# Antibody mutations at a charged site on Stenotrophomonas ExbD/TolR

The site on the Stenotrophomonas biopolymer transport protein ExbD/TolR posed a problem of mixed chemistry: acidic and basic side chains crowded its loops, beside helices bearing both charged and nonpolar groups. An antibody Fv had to accommodate all three. All structures and binding outcomes here were computed predictions, not measurements.

Target sequence: MSVLVNAEGRYFINDQEVLRNDVESVKRTIVQVAGDDREQTVLLRADARTPYQAVVTVQDALGQLGFRRIAIATAPDVAQ

Starting Fv: VH: EVQLQQSGPVLVKPGASVKISCKASGYNFLKNQVHWVRQSNGKSLEWIGRIYVRYDTTSYKHNFKDKASLTVDKSSSTAYMELHSLTSEDSAVYYCARGYLYYWGQGTTLTVSS VL: QAVVTQESALTTSPGETVTLTCRSSTGAVADGYVVNWVQEKPDHLFTGLIAGTTLRWPGVPARFSGSLIGDKAALTITGAQTEDEAIYFCALENKDSIVFGGGTKLTVL

The two are predicted to dock like this:
């Protein structure tokens, strides 16, 4: 599963935009995309300009849902 | 509509083995876990184990490692729990549940009687 | 092994707010656990309410909410209804297992 947090702090899960930027909406979209396959590696991508709190929100959501493997990558050329 | 349809009630003698089925429908079976839980005397819940359907990998509570064997048939979207070397203390209602304990089967009553 | 503790019984009235709690003997429930809440209604009818501390499942009434209060998980029913009379279990899940609380019997009079 791929999670993108863009420079504006918007969330995309396998390219599906999370329309509300709250933690419950992020959790709901994660479960819709991944089901409960929590052994998969989650690729978390962020822009260098991404607000720190937006990254923390998605990390917390993944943790509370029991995802065990998060690989973090910066994608400086991620377009909106 | 999500459904977990379990096999019917079972009456067996001590020392027997039984296999309980749990047929899933209405959701992506491969993306989800199946958990097994028992309720003894209509009171406490005890987690037995889970199977990650996509990977065919299992986790068991330590005291069930030799009691239970969890399998799936991906083509029929059916999970199975085999219980071994049954005693009267294994008499309970057994449930399958989807991951996060969201949807539950209707339960399978197991009676072990001499 | 963790012991998961819940109130054994609570009584409320229709329209009142009631909070059920869930404590782990090993520390804060948010540390290393997926927190789930399950409802048991008569005739062994089990339904998940809340997952991952706060995520309310589709079809669960909005009066149910999950939260953390200090080291405990909480299930709050805002404006309890007579059909909310049930047994409520918390379940703490880590990588290896799930541990259930003893369940809270909620009576709505």
């Amino acid at each position: 599963m791929s999670v993108l947090v863009n420079a504006e702090g918007r969330y995309f899960i396998n390219d599906q935009e999370v329309l509300r930027n709250d933690v419950e909406s992020v959790k709901r979209t994660i479960v819709q995309v991944a089901g409960d396959d929590r052994e998969q590696t989650v690729l978390l991508r962020a822009d260098a300009r991404t607000p720190y709190q937006a990254v923390v929100t998605v990390q917390d959501a993944l943790g509370q849902l029991g995802f065990r493997r998060i690989a973090i990558a910066t994608a400086p050329d991620v377009a909106q | 509509e999500v459904q977990l349809q379990q096999s019917g009630p079972v009456l067996v003698k001590p020392g027997a083995s039984v296999k309980i089925s749990c047929k899933a429908s209405g959701y992506n079976f491969l993306k989800n876990q199946v958990h097994w839980v028992r309720q003894s005397n209509g009171k406490s819940l005890e987690w037995i184990g889970r199977i990650y359907v996509r990977y065919d990998t299992t986790s068991y509570k330590h005291n069930f490692k030799d009691k239970a064997s969890l399998t799936v048939d991906k083509s029929s979207s059916t999970a199975y729990m085999e219980l071994h070397s049954l005693t009267s203390e294994d008499s309970a209602v057994y449930y399958c549940a989807r991951g996060y304990l969201y949807y539950w089967g209707q339960g399978t009553t197991l009676t072990v009687s001499s | 092994q963790a012991v998961v503790t819940q109130e054994s019984a609570l009584t409320t009235s229709p329209g009142e707010t009631v909070t059920l709690t869930c404590r782990s003997s090993t520390g804060a429930v948010a540390d290393g656990y997926v927190v789930n809440w399950v409802q048991e209604k008569p005739d062994h009818l089990f339904t998940g309410l809340i997952a991952g501390t706060t995520l309310r499942w589709p079809g669960v009434p909005a009066r149910f909410s999950g939260s953390l209060i200090g080291d405990k998980a909480a299930l709050t029913i805002t404006g309890a209804q007579t059909e909310d009379e049930a047994i409520y279990f918390c379940a703490l899940e880590n990588k290896d297992s799930i541990v259930f609380g003893g369940g809270t019997k909620l009576t709505v009079l």

Numbering runs sequentially along each chain, not by an antibody convention. Each mutant was compared with the parent sequence, meaning the best design up to that point.

## 1. Mutations in CDR-H2, H3 and L2

Heavy-chain Y52R and Y100V with light-chain L55V gave a poorer predicted binder. The arginine formed a salt bridge with target E39 but lay near the like-charged target R69. Heavy-chain V100 only grazed target D36, R38 and L65, which the tyrosine had pressed against, while light-chain V55 kept its predecessor's contacts. The pose also shifted, obscuring individual contributions.

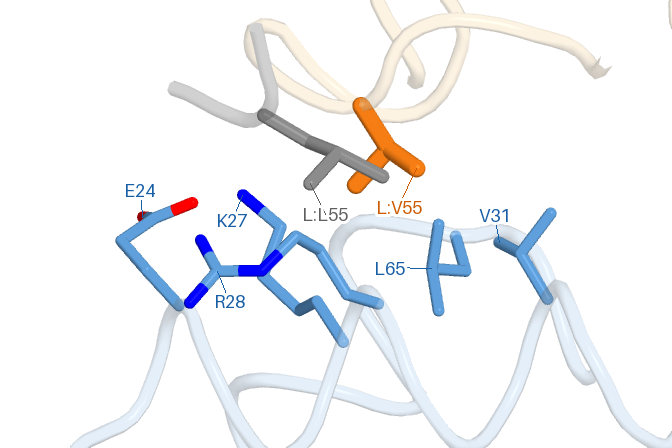
Light-chain L55V near target K27, R28 and V31, with the old side chain gray, the new one orange and target residues blue. Throughout, dashed lines are the polar contacts of just the one model drawn; some don't hold up in repeat predictions, and the text doesn't count them.

## 2. A mutation in CDR-H1

The predicted effect of heavy-chain Q33S was positive, and this mutant became the parent sequence. Glutamine had hydrogen-bonded to target R38 and the backbone of target D36; serine bonded to the D36 side chain instead, keeping its own backbone bond. Heavy-chain Y100 gained contacts with target V31 and G35, suggesting that the smaller residue let the loop seat better.

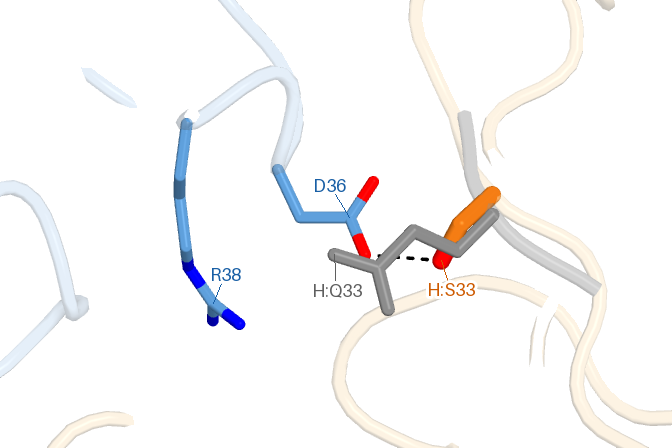
Heavy-chain Q33S with target D36 and R38.

## 3. Mutations in CDR-H3, L1 and L2

Heavy-chain Y100F with light-chain V34N and L55F made a much poorer predicted binder. Without the hydroxyl, heavy-chain F100 retained most packing but lost hydrogen bonds to the backbone of target G35 and L65, a plausible cost. Light-chain N34 exchanged contact with target L65 for Q64, and light-chain F55 still met target K27 and R28.

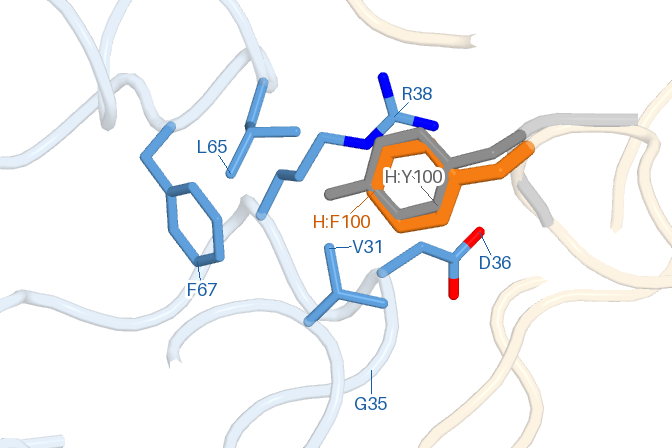
Heavy-chain Y100F among target V31, G35, D36, R38 and L65.

## 4. Mutations in CDR-H1 and L2

Combining heavy-chain N32S and S33Q with light-chain T54D had a negative predicted effect. The aspartate turned a hydrogen bond with target K27 into a salt bridge, and heavy-chain position 32 remained peripheral. Restoring glutamine removed the serine's bond to target D36, and heavy-chain Y100 lost target G35, consistent with undoing the earlier gain.

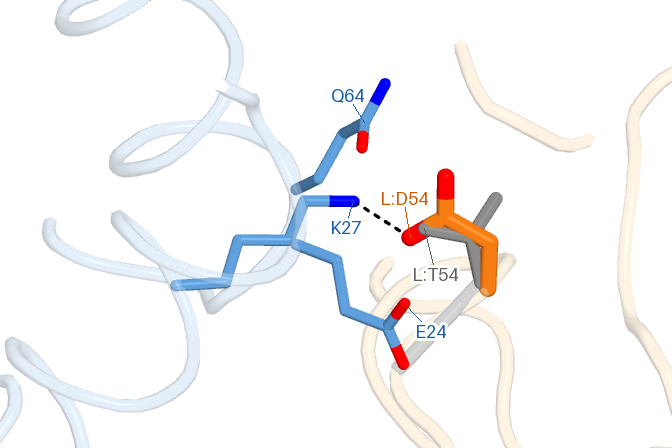
Light-chain T54D near target E24, K27 and Q64.

## 5. Mutations in CDR-H1, H2 and H3

With heavy-chain S33R, Y55S and Y100I, the Fv was a far poorer predicted binder. No reliable pose emerged, so new contacts could not be assigned. Replacing the small partner of target D36 and both interface tyrosines probably disrupted the fit around the acidic loop.

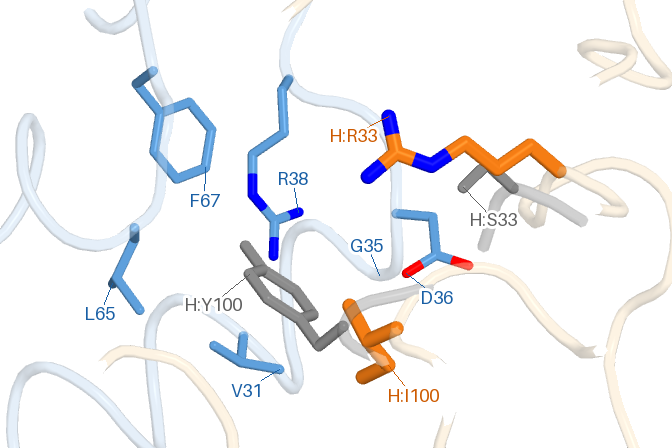
Heavy-chain Y100I and S33R near target G35, D36, R38 and L65.

## 6. Mutations in CDR-L2 and L3

For light-chain T54A, E93W and K95D, the predicted effect was strongly negative. Alanine gave up the hydrogen bond to target K27, and tryptophan replaced the salt bridge to target R38 with packing. A new salt bridge from the aspartate to target R68 apparently could not compensate.

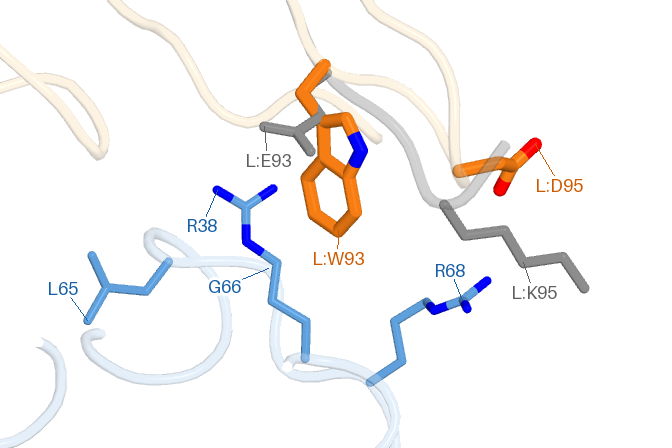
Light-chain E93W and K95D with target R38 and R68.

## 7. Mutations in CDR-H1, H2 and L2

Heavy-chain N32F and Y52L with light-chain T53I produced a better predicted binder, which became the parent sequence. All three positions had made only marginal contact. Now phenylalanine lay against target V31 and G35, leucine against target E39, and isoleucine against target Q64. Added nonpolar packing probably helped, although no single mutation could be credited.

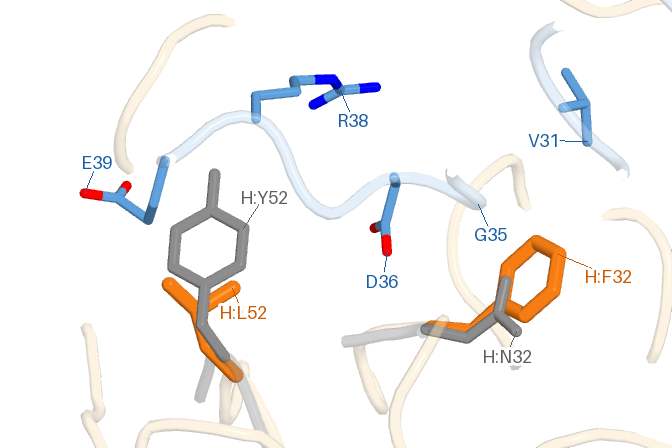
Heavy-chain N32F and Y52L near target V31, G35 and E39.

## 8. Mutations in CDR-H2, H3 and L3

The mutant carrying heavy-chain Y55N and Y100G and light-chain E93Q was a much poorer predicted binder. Glycine abandoned nearly all of the tyrosine's broad contact, asparagine no longer held target D37 or E39, and neutral glutamine lost the salt bridge to target R38. Together these losses likely outweighed a new salt bridge between light-chain R56 and target E24.

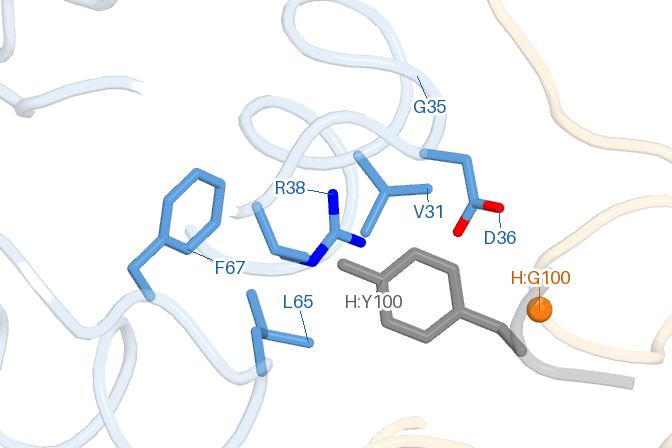
Heavy-chain Y100G among target V31, G35, D36, R38 and L65.

## 9. A mutation in CDR-L2

Light-chain L55G alone had a strongly negative predicted effect. Leucine had rested against target K27 and R28, whose long side chains offer nonpolar surface, whereas glycine merely brushed target E24 and K27. Lost packing, perhaps with greater loop flexibility, was the likely cause.

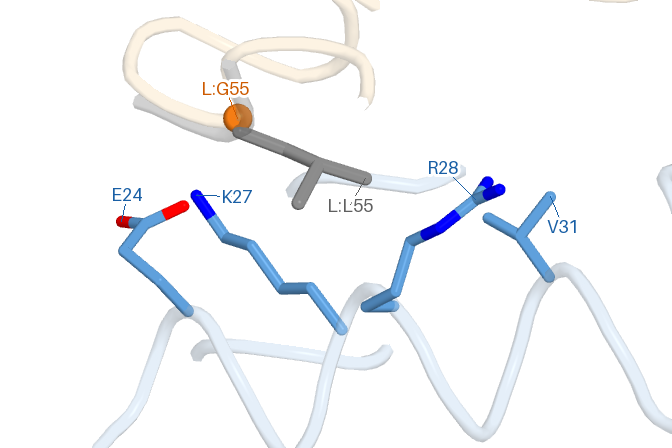
Light-chain L55G near target E24, K27 and R28.

## 10. Mutations in CDR-H3, L1 and L2

Heavy-chain Y100E with light-chain V34I and L55P yielded a far poorer predicted binder. The complex could not be modelled with confidence. Glutamate may have been repelled by target D36, and proline may have distorted the loop facing target K27 and R28.

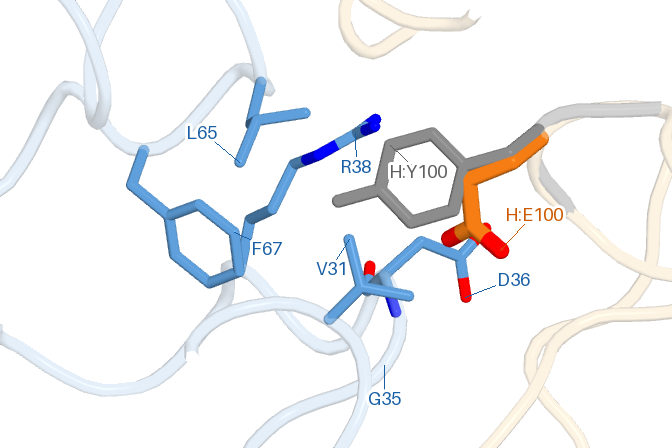
Heavy-chain Y100E, laid onto the parent's pose, near target D36, R38 and L65.

## 11. Mutations in CDR-H2 and L2

The predicted effect was negative for heavy-chain Y55T with light-chain I53T and T54L. Heavy-chain T55 hydrogen-bonded to target E39 but lost the tyrosine's packing and its bond to target D37. Light-chain T53 largely withdrew from target Q64, and light-chain L54 touched target K27 without bonding to it. Any of these could have contributed.

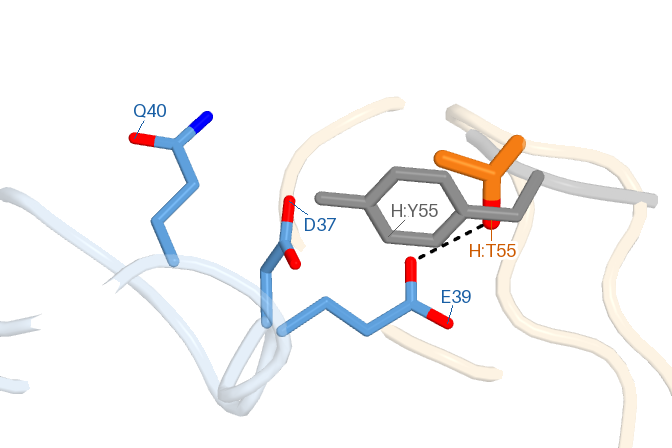
Heavy-chain Y55T near target D37, E39 and Q40.

## 12. Mutations in CDR-H2 and L2

Introducing heavy-chain L52R and R54Y and light-chain I53Y gave a poorer predicted binder. Heavy-chain R52 added a salt bridge to target E39, but heavy-chain Y54 forfeited the one to target D37, suggesting that the two might not be interchangeable. Light-chain Y53 preserved contact with target Q64, while heavy-chain Y100 lost its bond to target L65.

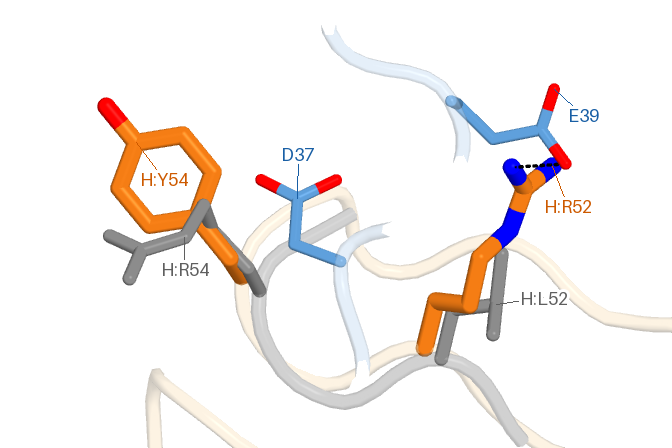
Heavy-chain L52R and R54Y with target D37 and E39.

## 13. A mutation in CDR-H1

The predicted effect of heavy-chain K31R was neutral, and lysine was retained. Arginine kept the hydrogen bonds to the backbone of target Q32, V33 and D36 and extended the packing to target A34 and G35. Either long, basic side chain appeared to suit this helix end.

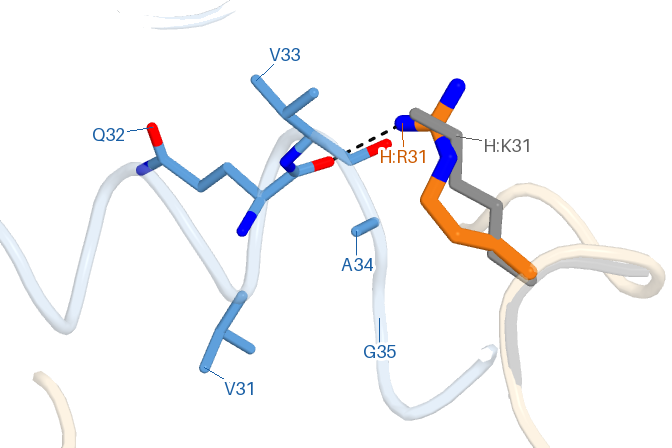
Heavy-chain K31R beside target Q32, V33, A34 and G35.

## 14. Mutations in CDR-L1 and L2

Light-chain G32K, G52N and T54A together had a strongly negative predicted effect. Both glycine replacements lost backbone hydrogen bonds, to target R68 and K27 respectively, and alanine removed another bond to K27. The asparagine reached target L65, but neighboring contacts loosened, possibly because there was little room for it.

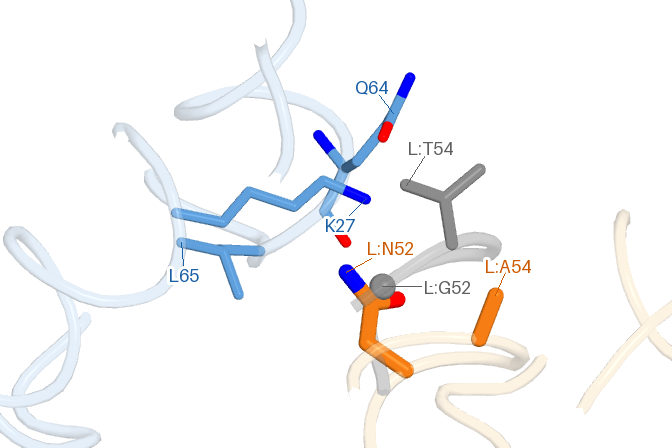
Light-chain G52N and T54A near target K27, Q64 and L65.

## 15. Mutations in CDR-H1, H2 and L2

Heavy-chain S33H and R54N with light-chain G52L resulted in a much poorer predicted binder. Its placement was too uncertain to give contacts. Histidine and leucine may have crowded the approaches to target D36 and K27, and asparagine lacked the charge that had paired with target D37.

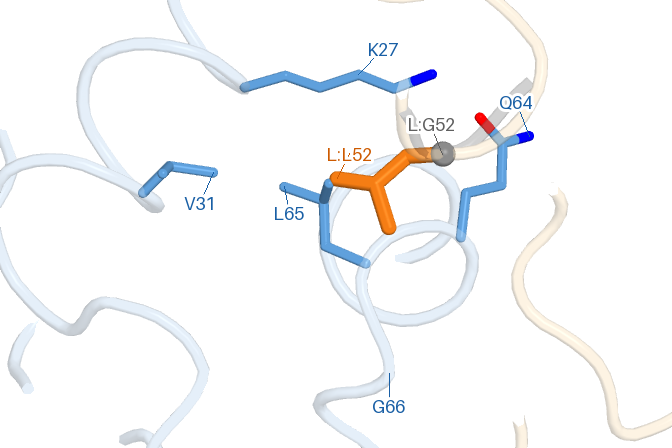
Light-chain G52L, laid onto the parent's pose, near target K27, V31 and L65.

## 16. A mutation in CDR-H2

Heavy-chain Y55L was a comparable predicted binder and was not carried forward. Leucine stayed against target E39 but lost the hydrogen bond to target D37, which heavy-chain L52 now contacted. That bond therefore seemed dispensable when packing remained.

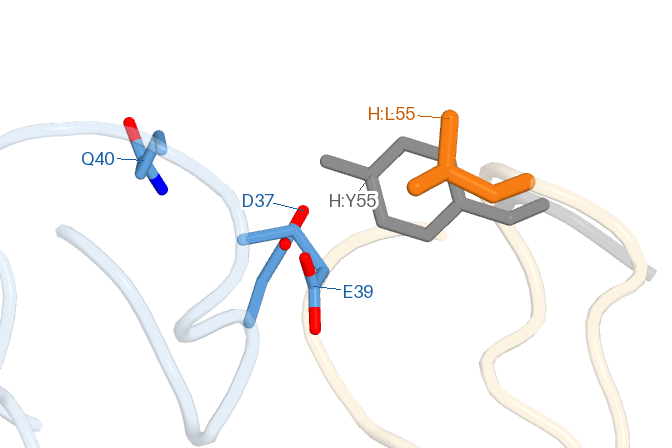
Heavy-chain Y55L near target D37, E39 and Q40.

## What the predictions favored

Mutant 7 was the best design, carrying heavy-chain N32F, Q33S and Y52L and light-chain T53I. It was a far better predicted binder than the starting Fv, with a confidently modelled interface.

Final Fv: VH: EVQLQQSGPVLVKPGASVKISCKASGYNFLKFSVHWVRQSNGKSLEWIGRILVRYDTTSYKHNFKDKASLTVDKSSSTAYMELHSLTSEDSAVYYCARGYLYYWGQGTTLTVSS VL: QAVVTQESALTTSPGETVTLTCRSSTGAVADGYVVNWVQEKPDHLFTGLIAGITLRWPGVPARFSGSLIGDKAALTITGAQTEDEAIYFCALENKDSIVFGGGTKLTVL

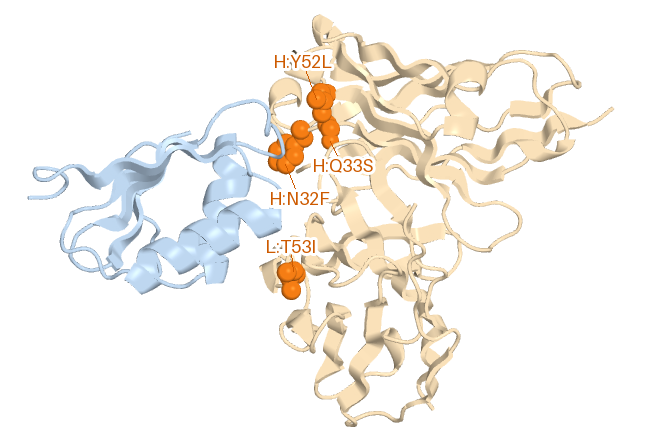
The final complex, with the target pale blue, the Fv pale orange and side chains that differ from the start as orange spheres.

Single mutations gave the clearest guidance. The predictions favored a small hydrogen-bonding serine at heavy-chain 33 for target D36, and leucine's nonpolar bulk at light-chain 55 for target K27 and R28. Heavy-chain 31 accepted lysine or arginine, and heavy-chain 55 tyrosine or leucine.

Grouped mutations supported the rest less directly. Tyrosine was preferred at heavy-chain 100, combining broad packing with bonds to the target backbone, as were nonpolar side chains at heavy-chain 32 and 52 and light-chain 53. The favored polar contacts were heavy-chain R54 with target D37, light-chain E93 with target R38, and light-chain T54 with target K27. The predictions argued against replacing heavy-chain Y100, enlarging heavy-chain S33 or light-chain G32 and G52, stripping light-chain L55, or sacrificing established contacts for new salt bridges.